User: The target is an Ig-like domain-containing protein from jawed vertebrates.

Target sequence: MSSTAPPPVGCSIIISDPQVQEAAIRIQASYRGHRSRSELRSRGPPRLLEDLLDVVLVEGSAARLWCRVSAFPDPFIVWSKDGVALQDSHKHRYVFEDPDVVALVVRDGDLSDLGRYMVTIKNAFGETQGSACILVEVPAKVSKGPESLRSKRGCTVTLKAEVSGEPPPLVAWLKDGDDIEEDERVFFDVGDTSSILTIKSVQPQDSGRYEVFVENHLGTDQSFARLDVF

Starting minibinder: MIIKGEDYEFKIEIVRENEENVKVQYILIILDTGKKYQKLKKIKKKEYEENKDKIIEKLIKKLKIALKRYKEAKQ

Predicted structure:
């Protein structure tokens, strides 16, 4: 039996690459077992019947990029992220579904999964590609809460929280369960990854239990600190 | 509601409400950088309905103060 035919000029793929070989072997075996005779009879370059679409991946969850492909002879399939080939693995699982769906499942999502993903589909007659982005969302969280502190009256005090989330969270500060009444003396700022409550000229009645609260559509979080003014 | 300035916007909206509470976001947007400073206030629904105009006036005032601090830091 002859080996695989060499690709056309200008469509070189390094077949000996272990990532390419591992992915290609899985795809070819699956494709032979599930191929529809009526849709895959004609020899020719691969064609995308349905393109990839961007997907949202929530932290800790899985996302599925998929397309539909017509290809005969059986193609190589390689997924890549930002130009780097992905091995079939627990993290980046290659999936083939009857009769013509090619998918990548990205598991255990986190912010590093943000990027442009590409599927490359090649046989002896040519190649095609699809691309889409994975957009990562993260529940709102207080990654580092404010620290409890004591201060003499008359000083300026700050309570700082580090916050995270995608989309960026909404932030509130509370004292003893009530929203802070902001003015020129007591106010908070919200930055990209932090929020700072400032209390100028602290007074003994500023003592209490302070809370930072964060929220996006994926969740909420909070953290507490005690301020004692003497 | 949106209040537009030459180099900024203030935005005040209800983002969620239920039988007990209204959650209002109030946002300072810096137009030349696109940065947004997003704050949330949770208000009892009865209090909001009884004092809506005053609450909104207070939130606008807070945003004006935030804008002033931003401009002073940028000097």
């Amino acid at each position: 039996m002859s080996s695989t035919a060499p690709p056309p000029v200008g469509c070189s793929i390094i077949i000996s690459d272990p990532q390419v070989q591992e992915a290609a072997i899985r795809i070819q075996a699956s494709y032979r077992g599930h191929r529809s005779r009526s849709e895959l009879r004609s020899r020719g370059p691969p064609r995308l019947l349905e393109d990839l679409l961007d997907v949202v991946l929530v932290e800790g969850s899985a996302a599925r990029l998929w397309c539909r492909v017509s290809a005969f002879p059986d193609p190589f399939i390689v997924w890549s992220k930002d130009g780097v080939a992905l091995q079939d693995s627990h993290k980046h699982r290659y999936v083939f579904e009857d009769p013509d769906v090619v998918a990548l499942v990205v598991r255990d999502g986190d912010l590093s999964d943000l990027g442009r993903y590409m599927v490359t589909i090649k046989n002896a007659f040519g190649e095609t590609q699809g691309s889409a982005c994975i957009l990562v969302e993260v529940p709102a969280k207080v990654s580092k809460g404010p620290e409890s502190l004591r201060s003499k009256r008359g000083c300026t005090v700050t309570l700082k929280a580090e916050v995270s989330g995608e989309p960026p969270p909404l932030v509130a500060w509370l004292k003893d369960g009530d929203d802070i009444e902001e003015d020129e003396r007591v106010f908070f700022d919200v930055g990209d990854t932090s929020s700072i409550l400032t209390i100028k000229s602290v007074q003994p009645q500023d003592s209490g239990r302070y809370e930072v609260f964060v929220e996006n559509h994926l969740g909420t979080d909070q953290s507490f600190a005690r301020l004692d003014v003497f | 509601m949106i209040i537009k300035g030459e180099d900024y916007e203030f935005k005040i909206e209800i983002v969620r409400e239920n039988e007990e509470n209204v959650k209002v976001q109030y946002i300072l947007i810096i137009l030349d950088t696109g940065k947004k400073y997003q704050k949330l206030k949770k208000i009892k629904k009865k209090e909001y309905e009884e004092n809506k105009d005053k609450i909104i006036e207070k939130l606008i005032k807070k945003l004006k103060i935030a804008l002033k601090r931003y401009k002073e830091a940028k000097q």

Model: All structures and outcomes here are computed predictions, not measurements.

User: Binder K23 forms a salt bridge with target E215, while binder Y26 and K39 bond to target E182, and K39 also holds target F188. Does K23→E/Y26→Q/K39→Y weaken the binder's grip?

Model: Yes, the predicted grip weakens, and the mutant cannot be placed reliably on the target. Losing two positive charges near an acidic surface may contribute, but the mutations cannot be judged separately here.

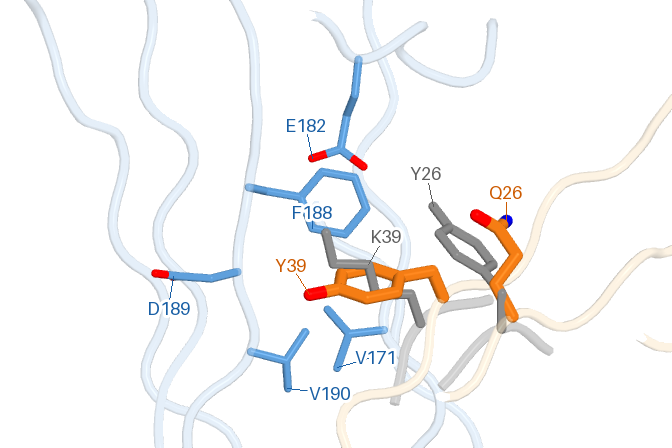
K39→Y and Y26→Q near target E182 and F188, with old side chains gray, new ones orange and target residues blue. The close-ups each come from a single predicted structure, whose polar contacts are dashed; the description keeps to bonds found in a majority of the models.

User: Is it correct that K23→E alone, replacing that partner of target E215, outperforms the starting design?

Model: No, predicted performance is on par. The salt bridge goes, while contacts appear elsewhere, including one between binder K35 and target D192. The bridge seems dispensable, which points to the other two mutations in the previous loss.

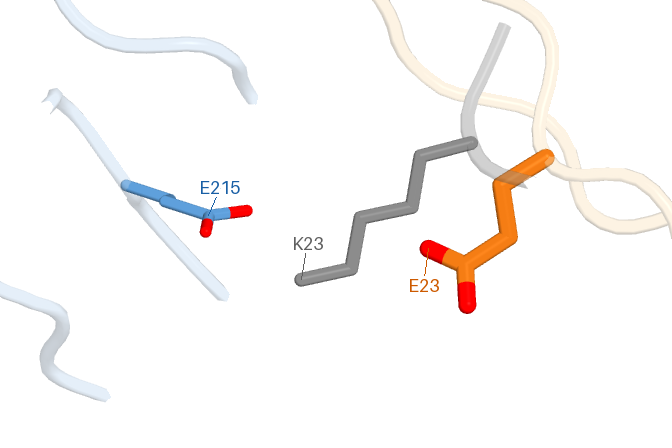
K23→E beside target E215.

User: I'm considering ordering K23→H, changing the same lysine. Does it bind better or worse than the start?

Model: Better, by prediction, making it the best design so far. Histidine hydrogen-bonds to target E215 and also lies against target F213, while binder V15 gains contact with target L170. A ring probably suits this partly aromatic patch.

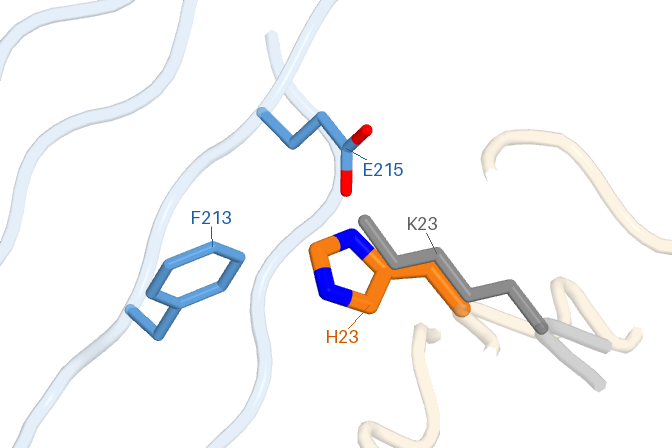
K23→H with target F213 and E215.

User: Binder Q38, on the fourth strand, rests against target L170. State how Q38→N alters the interaction.

Model: The modelled interaction is greatly enhanced, so N38 joins H23. It keeps the L170 contact and adds a backbone-to-backbone hydrogen bond with target V171. The shorter side chain may let the two strands pair more closely.

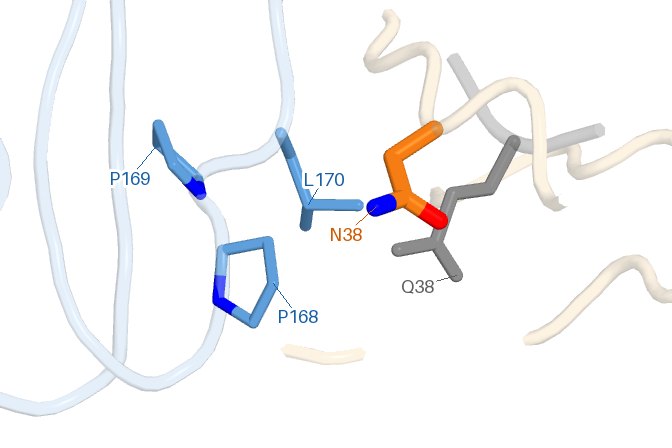
Q38→N near target P168, P169 and L170.

User: Binder Y37 grazes target V190, and N38 has that new backbone bond. Does Y37→L/N38→Q loosen the hold?

Model: Yes, the predicted hold is far looser, and both mutations are dropped. Leucine also only grazes V190, while glutamine loses the bond to target V171. Undoing the previous gain is the likely cause, though L37 may contribute.

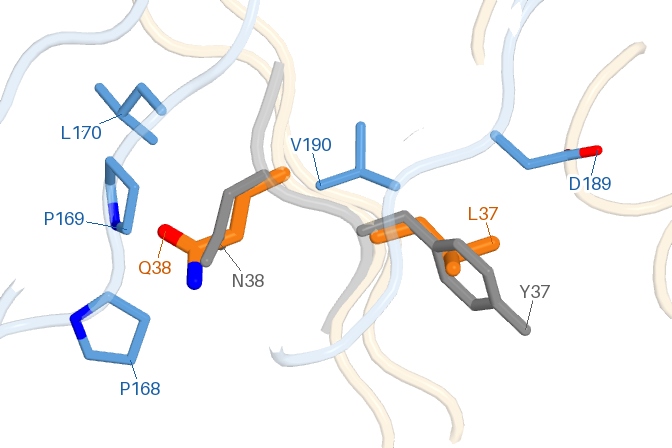
Y37→L and N38→Q near target L170 and V190.

User: Binder Y26 now only brushes target E182 and F188, and I65, on the binder's helix, meets target D183. Does Y26→E/I65→L outperform the best design so far?

Model: No, it is predicted to underperform badly, with no dependable bound arrangement. Glutamate could be repelled by target E182. Both mutants that replace Y26 lose a reliable placement, but neither changes it alone.

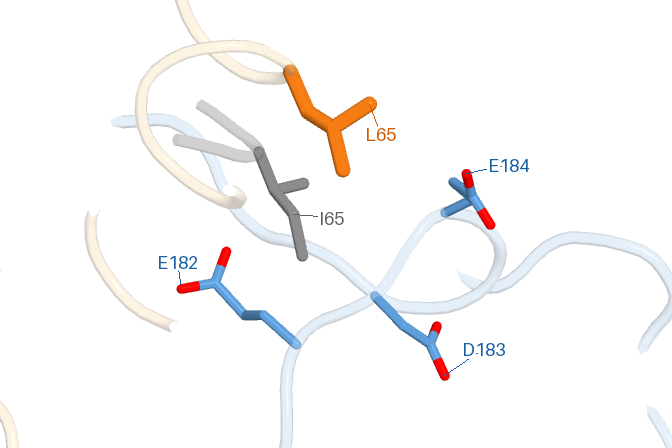
I65→L beside target E182, D183 and E184.

User: Binder K42 touches target F213, I43 makes no lasting contact, and I65 meets target D183. If I order K42→I/I43→V/I65→M, should I expect better or worse binding?

Model: Better; predicted binding improves, and all three carry forward. I42 touches F213 and hydrogen-bonds to target D179 through the backbone, V43 stays uninvolved, and M65 keeps the D183 contact. A nonpolar residue beside F213 plausibly helps, but no single mutation can take the credit.

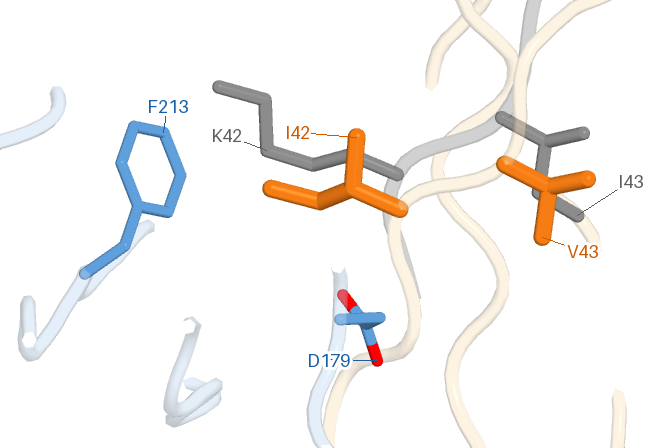
K42→I and I43→V near target D179 and F213.

User: Binder L40 nestles against target L170, A172 and F213, and pairs its backbone with target V171. How does L40→F alter the interaction?

Model: The computed interaction is diminished, so leucine stays. Phenylalanine touches more of the target, including V171 and E215, but binder H23 loses contact with F213. The bulky ring probably crowds its neighbor.

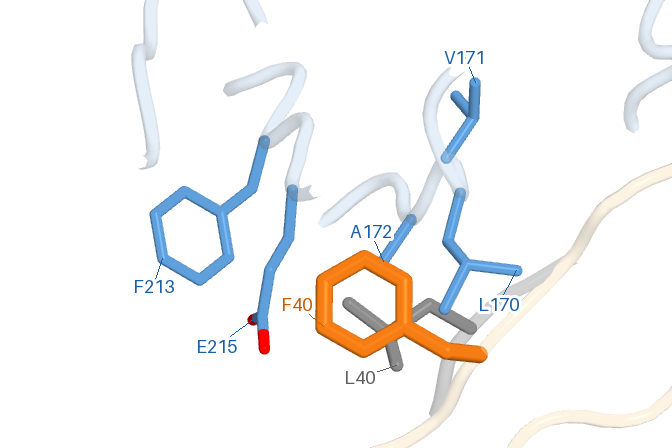
L40→F among target L170, V171, A172, F213 and E215.

User: Does L40→M, in the same hydrophobic patch, reduce the hold?

Model: No, the predicted hold is about the same, and L40 is retained. Methionine preserves leucine's contacts and reaches target E215. Its flexible chain presumably fits where a rigid ring is awkward.

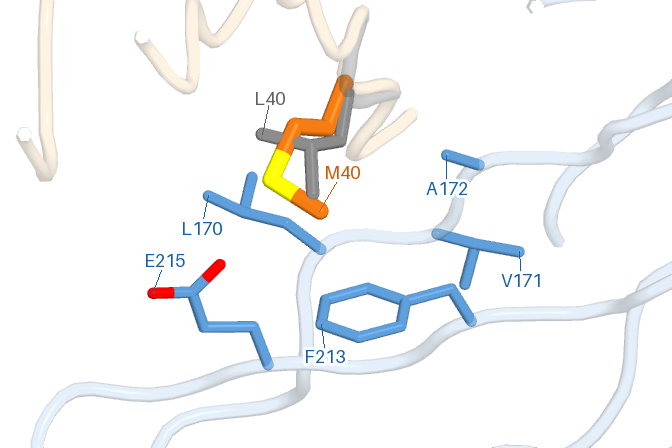
L40→M among target L170, V171, A172, F213 and E215.

User: Binder I27 leans on target L170. Is it correct that I27→T beats the best design so far?

Model: No, the two are predicted to be level, and I27 stays. Threonine loses the contact, perhaps cheaply because several other binder residues still cover L170.

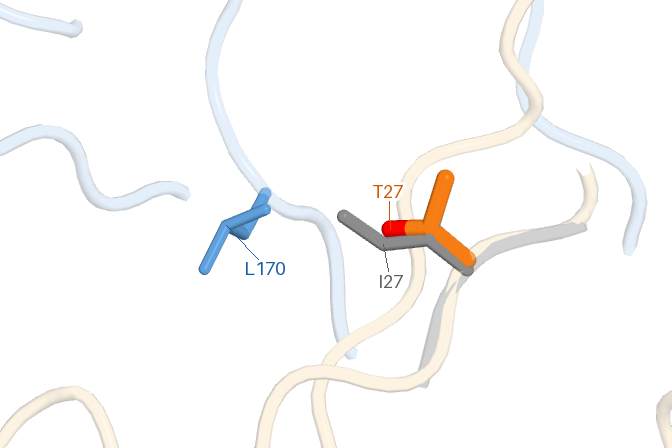
I27→T beside target L170.

User: I'm weighing L40→A, which shrinks the side chain touching target L170, A172 and F213. Would it bind better or worse?

Model: Worse; predicted binding drops sharply, so it is discarded. The backbone bond to target V171 survives, but the side-chain contacts vanish, and binder I27 loses L170 too. Strand pairing apparently needs nonpolar bulk here to support it.

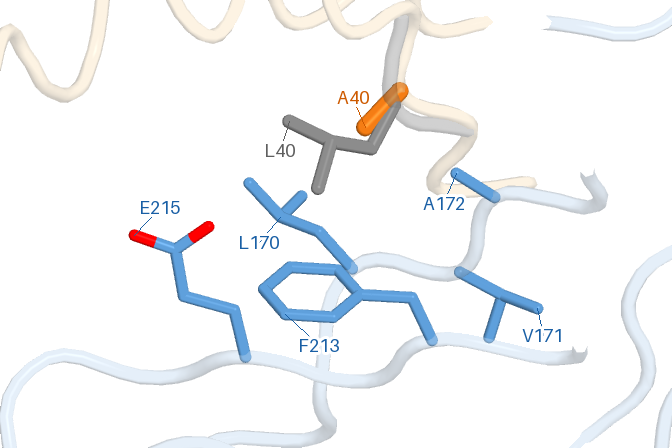
L40→A among target L170, V171, A172, F213 and E215.

User: Binder Y37 skims target V190, and K41 forms salt bridges with target D179 and E181. State how Y37→S/K41→A changes the interaction.

Model: The predicted interaction is enhanced, giving a new best design so far. S37 hardly reaches V190, and A41 loses both bridges. However, binder I42 gains contact with target A172, and binder K62 bonds to the backbone of target I180. Smaller side chains may let these neighbors settle in, though the two mutations' shares are unknown.

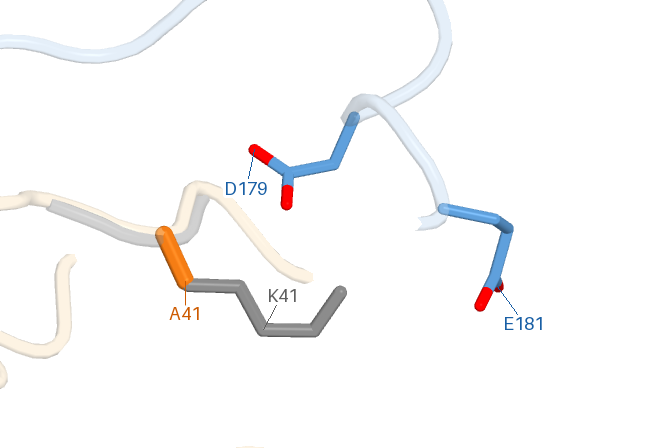
K41→A near target D179 and E181.

User: Binder H23 touches target F213 and hydrogen-bonds to target E215. Does H23→F weaken the grip?

Model: No, the modelled grip is essentially unchanged, and H23 remains. Phenylalanine keeps the F213 contact without the hydrogen bond, suggesting that the ring matters more than bonding to E215.

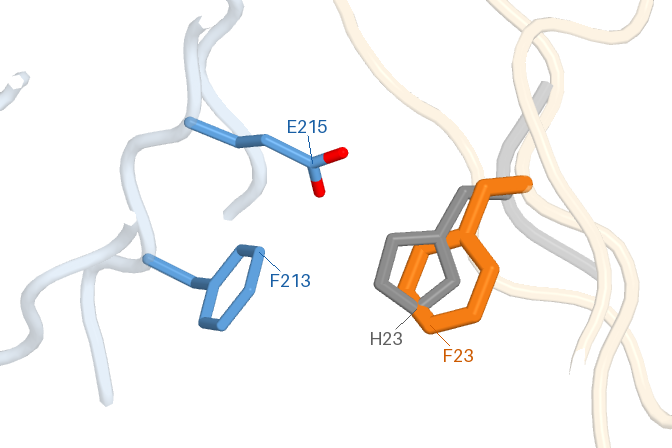
H23→F with target F213 and E215.

User: Binder V15 touches target L170, while K62 forms a salt bridge with target D179 and contacts target I180 and E182. Does V15→G/K62→I outperform the best design so far?

Model: No, predicted performance is on par, so neither is kept. G15 loses its contact, and I62 retains only E182. New contacts, from binder R16 to the backbone of target N216 and from binder L40 to target E215, may compensate.

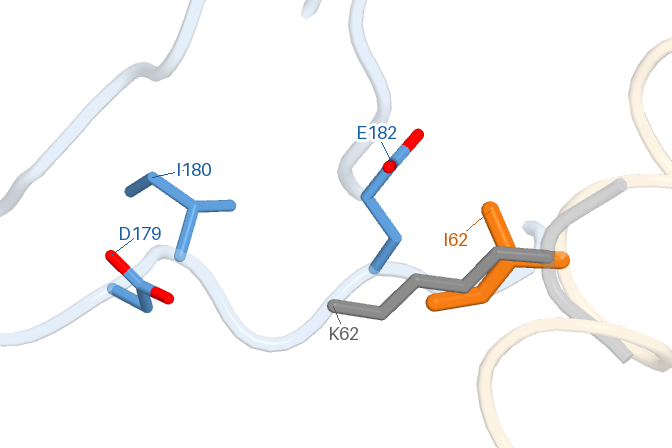
K62→I beside target D179, I180 and E182.

User: Binder V15 meets target L170, K39 holds target E182 and F188, and R69 lies against target F187 while pairing with target D189. Would V15→F/K39→L/R69→Y be a better or worse binder to order?

Model: Worse; predicted binding falls, and it is set aside. F15 extends to target E215, N216 and H217, and L39 touches F188 and V190, but Y69 only brushes target D183 and E184. Both salt bridges disappear, as does binder Y26's bond to E182. These polar losses may outweigh the added contacts, though no mutation is isolated.

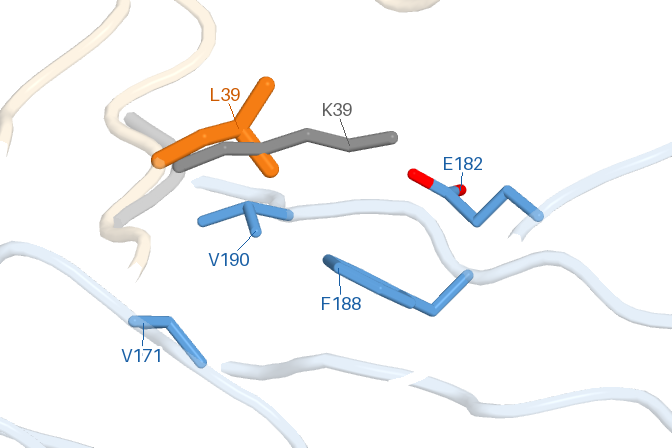
K39→L near target V171, E182, F188 and V190.

User: Binder R16 forms a salt bridge with target E215. How does R16→K alter the interaction?

Model: The predicted interaction is about the same, and R16 is kept. Lysine makes the same bridge, so either positive residue seems adequate.

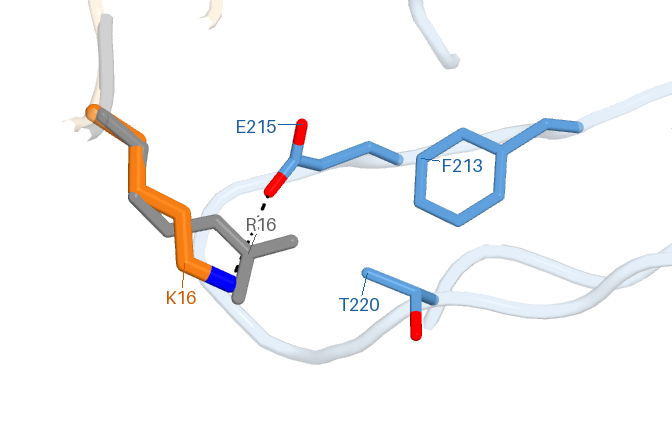
R16→K near target F213, E215 and T220.

User: Which design is best overall, and what does this target want?

Model: The best carries K23→H/Y37→S/Q38→N/K41→A/K42→I/I43→V/I65→M. It is predicted to bind far better than the start, with a confidently modelled interface.

Final sequence: MIIKGEDYEFKIEIVRENEENVHVQYILIILDTGKKSNKLAIVKKKEYEENKDKIIEKLIKKLKMALKRYKEAKQ

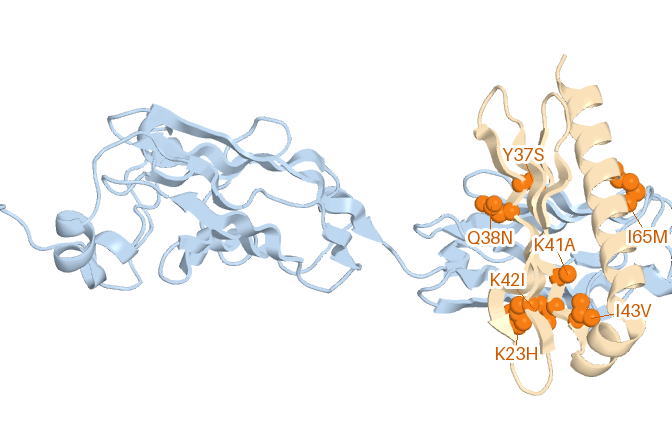
The final complex, with the target pale blue, the binder pale orange and side chains changed from the start as orange spheres.

The predictions favor a binder strand that pairs with target V171 and covers the hydrophobic patch of target L170, A172 and F213. On the binder, that means asparagine rather than glutamine at 38, leucine or methionine at 40, and a ring such as histidine or phenylalanine at 23. Isoleucine at 42 and small residues at 37 and 41 also fit, though their support comes from combined mutations.

Around that core, the predictions lean toward keeping binder Y26 and K39 facing target E182, R69 facing target D189, and a positive residue at 16 facing target E215. They disfavor alanine or phenylalanine at 40 and, less certainly, replacing Y26 or K39. Contacts alone are a poor guide to predicted binding here: a design can shed salt bridges and improve, or touch more of the target and decline.